# Editing a minibinder against the ribonuclease P protein component

The starting design is an 82-residue minibinder that lays two helices against its target, the ribonuclease P protein component from Sphingomonadales.

Starting design: SDSEELEDQIREQEEVKEEFREQLIILARKIRKARREGDKEKEREAIMQYKFTRDTLDDVKEQIRDLKEEKREVEARERLRQ

Target: MTARAAPVEARPAPDHRDLQNPSADSAPADSNQPIEVIRKRADFLAANRGKRFVTPSFVLLAHRRRPDHSIETDRIRYGITVTKKIGNAVARNRMKRRFRALLAQCLPDEGIAGVDHIMIGRKTVQEADFATMKADLEKGLKYLAKKLDQKC

Modelled complex:
């Protein structure tokens, strides 16, 4: 059950259990959209023009990318910002790990197409549990999806 | 109840709003201090933080408005069932 890191397994393979299913169940390709990491500082700065959903543990920032270079504009991208005000390197690295896990669980099904999503750490008195943070992230993704649609 | 849960969320976000308002005051002082000291790097960092905090505060205010509207809708539905 090793993770499917190799690109050889990009195709779905649910065919061995469905003996009677006549649709070679065409799992929607969009449910498997690649999720990219935002790497450029300019893209982080541009996202500041987006909309924010604030929770006790983080700010979720969502910025709809400009349609520009015939590039596929529906990609889901993410970034994580944890500043030195959060704490020492151990505390910051722990927060980054938790945020990466949350995004990995939520973005495949609830990520907003064509949007850069940034989780920004907030300093808290007590660390929230993972389930609470996940529920907050899910609320934020739904909220921001509606808000970004309203800007038309 | 759904209305009570929404009221708790509103109260929580009102506290968040006040936290960001207080942070703006602190950041305004940091900007003035960096200017007096001629520390351009600290000034630039404080201005960036101020703008981010201001924009975030605006979005928190919008979250509160949206929660209050949702609460009104829930309460209206509850009255119609009575």
């Amino acid at each position: 059950m090793t993770a499917r890191a190799a690109p050889v397994e990009a195709r779905p393979a649910p065919d061995h259990r469905d003996l009677q299913n006549p649709s070679a169940d065409s799992a929607p390709a969009d449910s498997n959209q690649p999720i990219e990491v935002i790497r450029k500082r300019a893209d982080f700065l541009a996202a500041n023009r987006g909309k924010r959903f604030v929770t006790p543990s983080f700010v979720l920032l969502a910025h709809r990318r400009r349609p520009d270079h015939s590039i596929e504009t529906d990609r889901i991208r993410y970034g994580i910002t944890v500043t030195k005000k959060i704490g020492n390197a151990v505390a910051r690295n722990r927060m980054k790990r938790r945020f990466r896990a949350l995004l990995a669980q939520c973005l495949p099904d609830e990520g907003i197409a064509g949007v850069d999503h940034i989780m920004i750490g907030r300093k808290t008195v007590q660390e929230a549990d993972f389930a609470t943070m996940k529920a907050d992230l899910e609320k934020g993704l739904k909220y921001l999806a509606k808000k970004l649609d309203q800007k038309c | 109840s759904d209305s009570e849960e929404l009221e708790d969320q509103i109260r929580e976000q009102e506290e968040v709003k006040e936290e960001f308002r207080e942070q703006l005051i602190i950041l305004a002082r940091k900007i003035r201090k960096a200017r007096r000291e001629g520390d351009k790097e600290k000034e630039r960092e404080a201005i960036m933080q101020y703008k981010f905090t201001r924009d975030t505060l605006d979005d928190v205010k919008e979250q509160i408005r949206d929660l209050k509207e949702e609460k009104r809708e829930v309460e209206a539905r509850e009255r119609l069932r009575q």

On the binder's second helix, F52, T56, D59, V60 and Q63 follow a target strand running from K51 to V54. Binder E62 forms salt bridges with target K51 and K147, and binder D66 engages target Y143 and K147. On the first helix, binder E12 rests on target P56, binder E19 pairs with target R122, and binder F20 lies against target V54 and R122.

All structures and changes in binding described here come from computation rather than measurement. Each candidate is made from, and compared with, the working design, meaning the best so far. Edits always name binder residues.

## Candidate 1

What follows from V60I/D66N?

Prediction: V60I/D66N ranks far worse and yields no reliable placement. Isoleucine enlarges the side chain facing target V54, while asparagine removes the charge that paired with target K147. Either could be responsible.

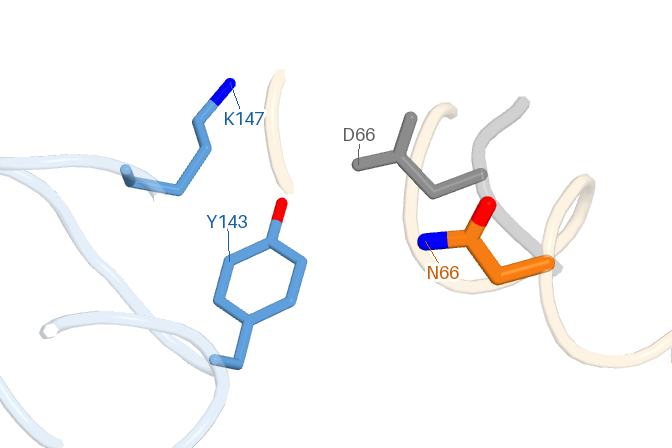
D66N is shown near target Y143 and K147, with the old side chain gray, the new one orange and target residues blue. In every panel, a dashed line is a polar contact in that particular model; the discussion ignores those that don't recur across predictions.

## Candidate 2

How does F20L/D55N fare?

Prediction: F20L/D55N is predicted to bind much worse. The binder shifts, and its L20 meets target V8 instead of V54 and R122. Binder position 55 only grazes the target before and after, so the lost aromatic ring is the likelier cause.

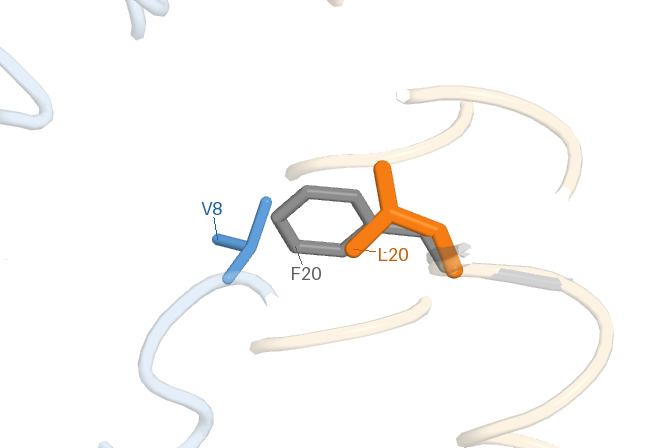
F20L appears beside target V8, with the old binder overlaid on the new pose.

## Candidate 3

What is expected of F52L/D59N?

Prediction: F52L/D59N is expected to reduce affinity sharply. Binder residue 52 moves from target R52 and I120 to V8, A10 and N48. Neutral binder N59 keeps the hydrogen bond to the target R52 backbone but loses the salt bridges to target K51 and R52. Both packing and charge may matter.

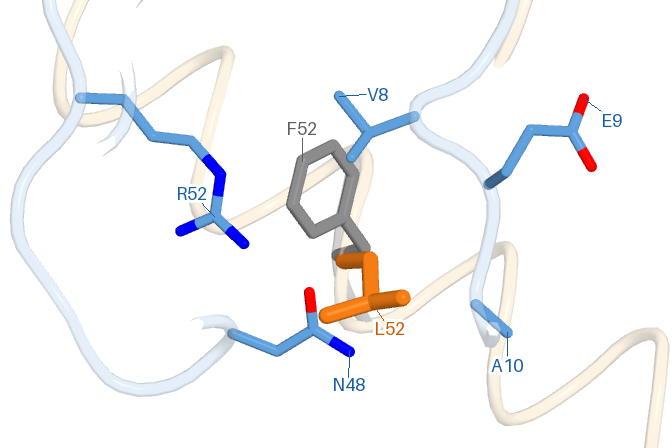
F52L is drawn with target V8, A10, N48 and R52, with the old binder overlaid on the new pose.

## Candidate 4

Where does M48F/E62A rank?

Prediction: M48F/E62A is far inferior by the score. The added ring merely brushes target L45 and N48, while alanine gives up the salt bridges to target K51 and K147. Binder D59 also loses its pairing with target K51, suggesting a poor trade of charge for bulk.

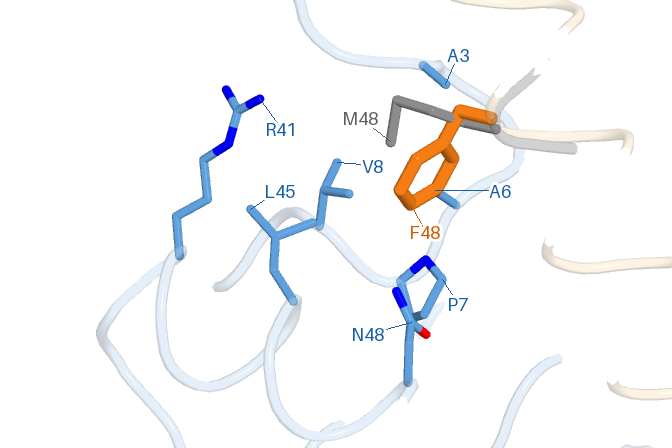
M48F is shown with target residues including L45 and N48.

## Candidate 5

What does F52M/T56Y do?

Prediction: F52M/T56Y is predicted to be very damaging. Methionine leaves target R52 and I120 for D15 and H16, and tyrosine reaches target A13, P14, R52, V54 and V59. In the shifted pose, binder D59 and E62 lose their salt bridges to target K51, which may outweigh the added packing.

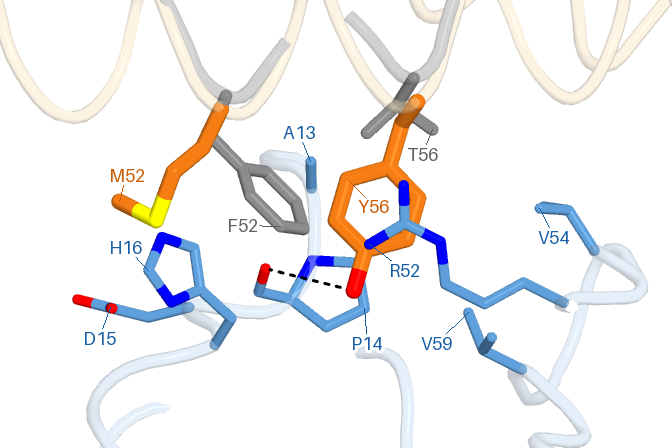
F52M/T56Y appears with target A13 through H16, R52, V54 and V59, with the old binder overlaid on the new pose.

## Candidate 6

How does D55A/V60S compare?

Prediction: D55A/V60S is predicted to be tolerated, ranking about level, and is not carried forward. Binder position 55 stays peripheral. Serine scarcely reaches target V54, and binder D59 loses its salt bridge to target R52, but binder Q63 settles against target V54, perhaps compensating.

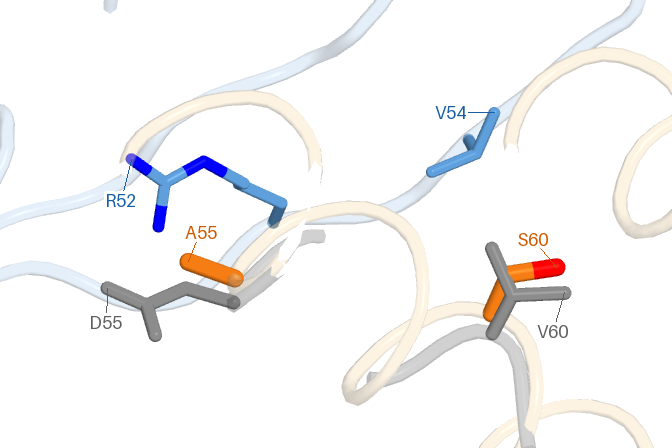
D55A/V60S is drawn beside target R52 and V54, with the old binder overlaid on the new pose.

## Candidate 7

What comes of E62Y/D66Q?

Prediction: E62Y/D66Q ranks much worse, and its pose is uncertain. Both original acids paired with target K147, and binder E62 also with target K51. Neutral replacements plausibly leave these lysines without partners.

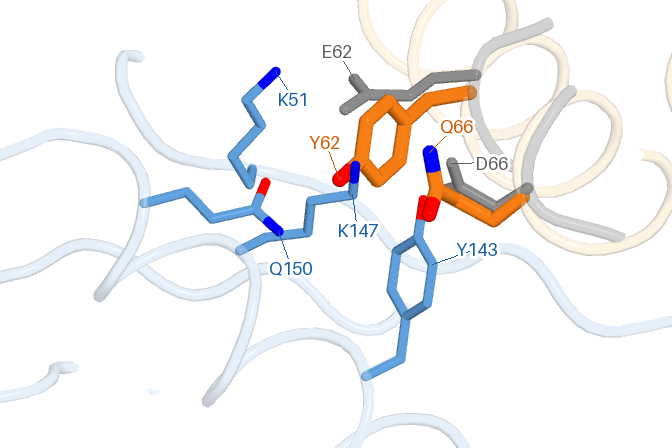
E62Y/D66Q is laid onto the earlier pose near target K51, Y143, K147 and Q150.

## Candidate 8

How does D59A/Q63L affect predicted binding?

Prediction: D59A/Q63L is predicted to bind far worse. Alanine still touches target R52 but loses the aspartate's salt bridges and backbone hydrogen bond. Leucine stays against target F53 and Y143 but cannot hydrogen-bond to the target V54 backbone. Losing these polar links together may loosen the hold on the strand.

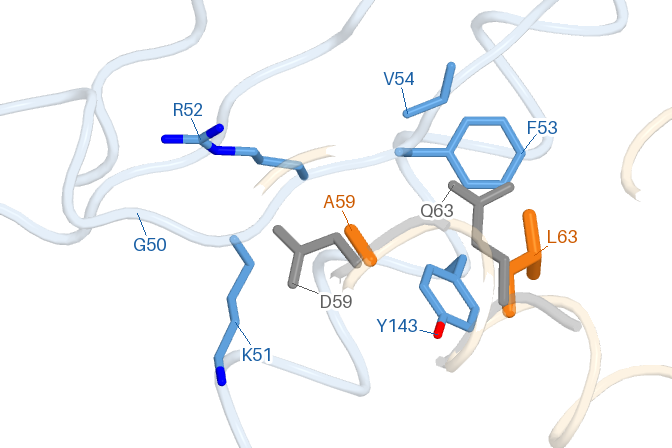
D59A/Q63L is shown with target G50 through V54 and Y143.

## Candidate 9

What happens with F20L/V60A?

Prediction: By the score, F20L/V60A is greatly inferior. Both smaller side chains only skim target V54, and leucine hardly reaches target R122, though the binder shifts and gains packing elsewhere. Since serine was tolerated at binder position 60, suspicion again falls on F20L, without isolating it.

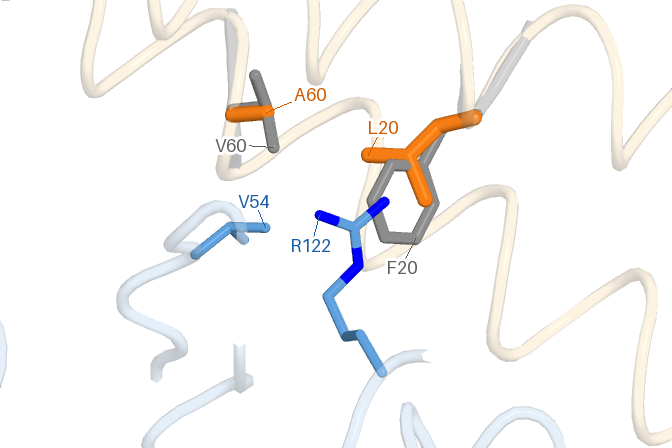
F20L/V60A appears beside target V54 and R122, with the old binder overlaid on the new pose.

## Candidate 10

Where does E12R/D59L stand?

Prediction: E12R/D59L is expected to reduce affinity greatly, and no dependable pose emerges. Arginine reverses the charge beside target P56. Leucine puts a hydrocarbon where an acid engaged target K51 and R52, a plausible mismatch.

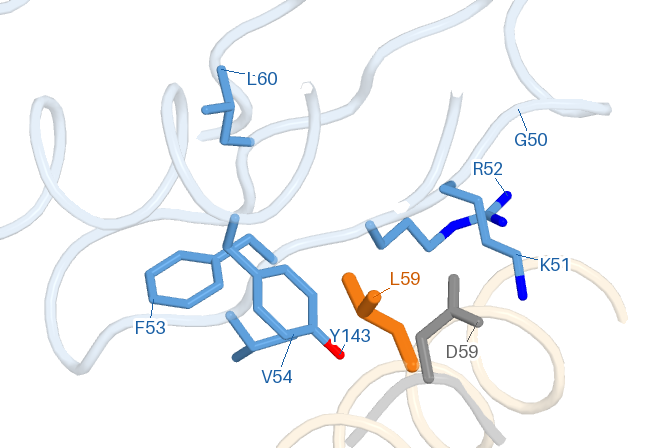
D59L is laid onto the earlier pose near target K51, R52 and F53.

## Candidate 11

What is the effect of E19D/E62N?

Prediction: E19D/E62N is predicted to be highly damaging. The shorter acid keeps its salt bridge to target R122. Asparagine, however, loses target K51 and K147 and just brushes Y143, making binder position 62 the likelier source of the drop.

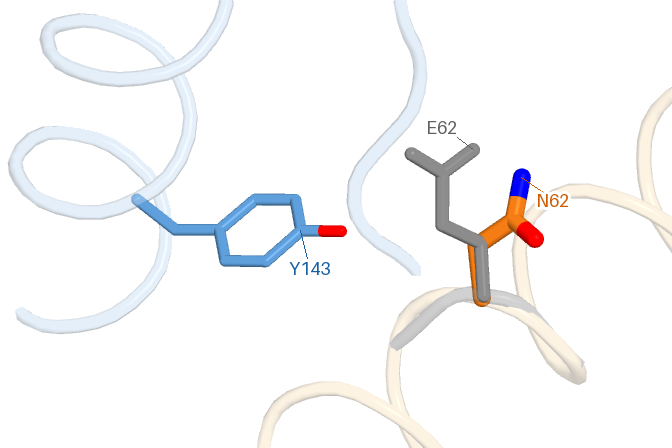
E62N is drawn near target Y143, with the old binder overlaid on the new pose.

## Candidate 12

How does F20Y/E62M rank?

Prediction: F20Y/E62M ranks far worse and cannot be placed with confidence. Tyrosine adds a hydroxyl to the ring that met target V54 and R122, while methionine removes the acid between target K51 and K147. The lost charge fits earlier results, but the hydroxyl may contribute.

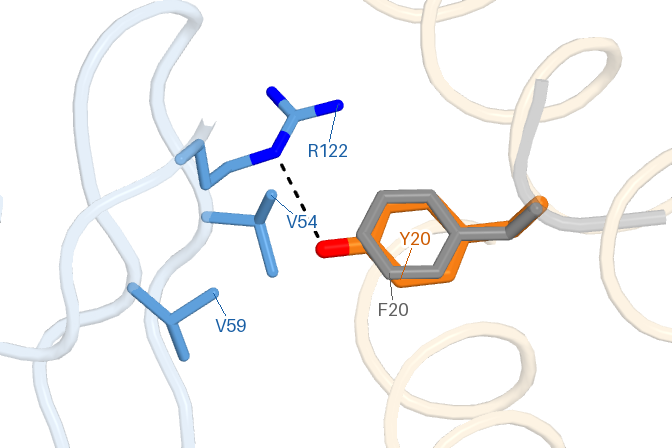
F20Y is shown with target V54, V59 and R122.

## Candidate 13

What follows from E12R/Q63Y?

Prediction: E12R/Q63Y is predicted to bind better and becomes the working design. Tyrosine keeps the contact with target F53 and Y143 while giving up the hydrogen bond to the target V54 backbone; its ring may suit these aromatic neighbours. Arginine leaves target P56 and sits near the like charge of target K139, and binder D59 loses its salt bridge to target R52. Tyrosine thus seems the likelier benefit, though neither edit is tested alone.

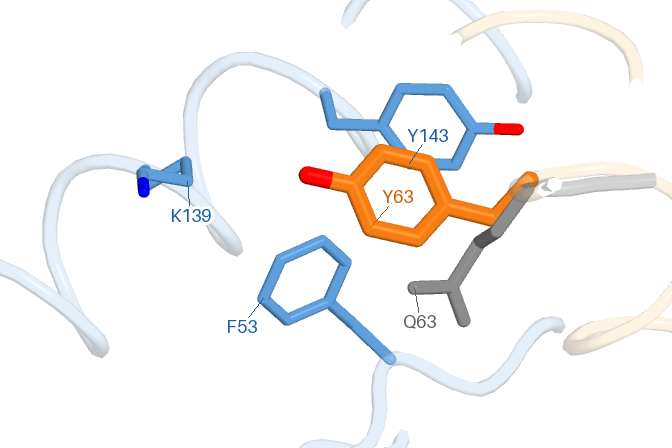
Q63Y appears with target F53, K139 and Y143, with the old binder overlaid on the new pose.

## Candidate 14

What does D55E/E62K do?

Prediction: D55E/E62K is far inferior to the new working design by the score. Binder E55 gains a salt bridge to target R52, but binder K62 loses the pairings with target K51 and K147 and brings positive charge near the former. The reversal probably outweighs the gain.

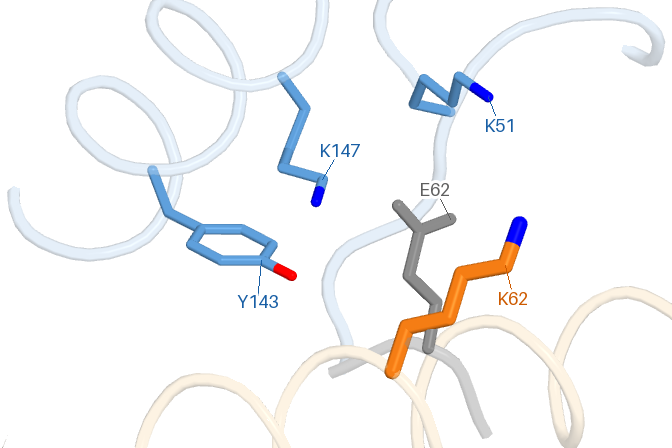
E62K is shown with target K51, Y143 and K147.

## Candidate 15

How does Q49W/Y63I fare?

Prediction: Q49W/Y63I is predicted to bind much worse, with no trustworthy pose. Isoleucine removes the ring that lay against target F53 and Y143, and tryptophan adds bulk where glutamine had no lasting contact. Their effects cannot be separated.

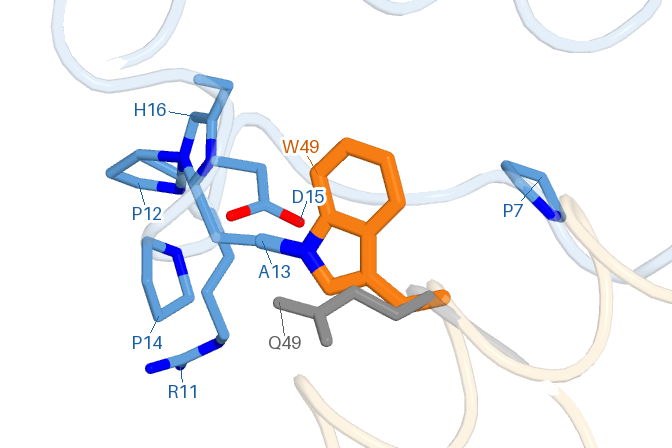
Q49W is drawn with target P7 and R11 through H16.

## Candidate 16

What is expected of K42F/D59E?

Prediction: K42F/D59E is expected to reduce affinity. Binder position 42 has no stable target contact either way. Glutamate keeps the hydrogen bond to the target R52 backbone but loses the salt bridge to target K51, suggesting that length matters as well as charge.

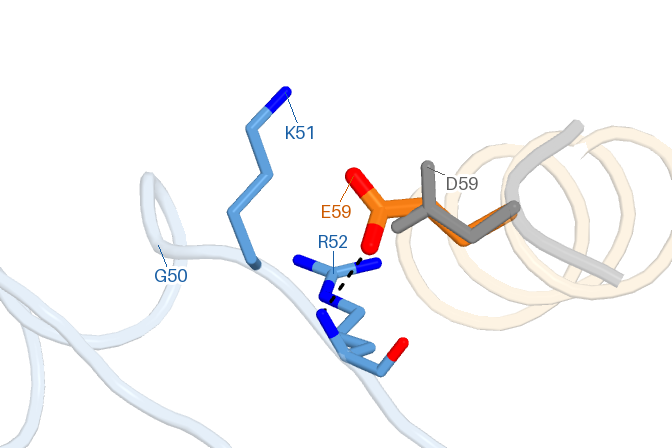
D59E appears beside target G50, K51 and R52.

## Candidate 17

How does Q9E/Q49E compare?

Prediction: Q9E/Q49E ranks better and is carried forward. At binder position 9, a hydrogen bond to target K139 becomes a salt bridge, and previously unengaged binder position 49 now pairs with target K85. Both edits add negative charge with little change in shape, which probably suits these lysines.

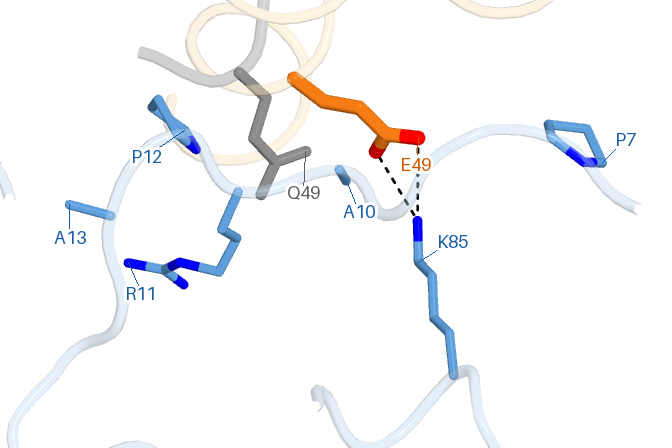
Q49E is shown with target residues including R11 and K85.

## The final design and what the target wants

The best design overall is candidate 17, carrying Q9E/E12R/Q49E/Q63Y. It ranks far better than the start, and its interface is predicted with confidence.

Final design: SDSEELEDEIRRQEEVKEEFREQLIILARKIRKARREGDKEKEREAIMEYKFTRDTLDDVKEYIRDLKEEKREVEARERLRQ

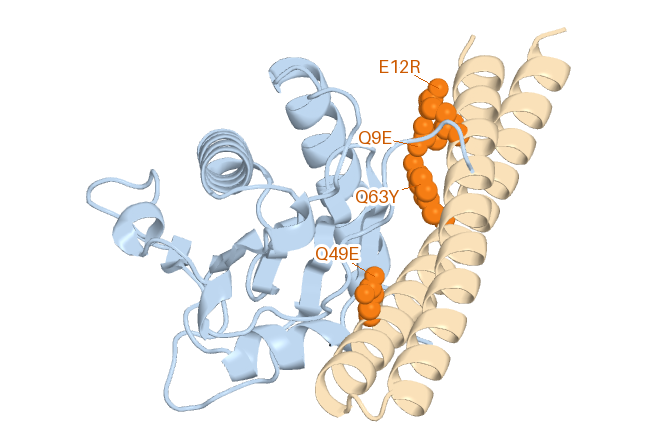
The final complex shows the target in pale blue, the binder in pale orange and side chains that differ from the start as orange spheres.

The predictions favor acids facing the target's basic residues: binder E62 between target K51 and K147, binder D66 beside target K147 and Y143, and binder E9, E19 and E49 opposite target K139, R122 and K85, respectively. At binder position 59 they favor aspartate, which in the final design lies against target K51 and R52 and hydrogen-bonds to the latter's backbone, without its original salt bridges.

They also favor aromatic packing: binder F20 on target V54, binder F52 against target V8, R52 and I120, and binder Y63 against target F53 and Y143. Small, polar binder T56 appears to suit target R52, while binder positions 55 and 60 seem more forgiving.

Because the edits come in pairs, these preferences are inferences. The predictions argue against neutralizing or reversing binder E62, neutralizing binder D66, replacing binder D59, trading the interface rings for aliphatic side chains, or adding bulk that displaces existing salt bridges.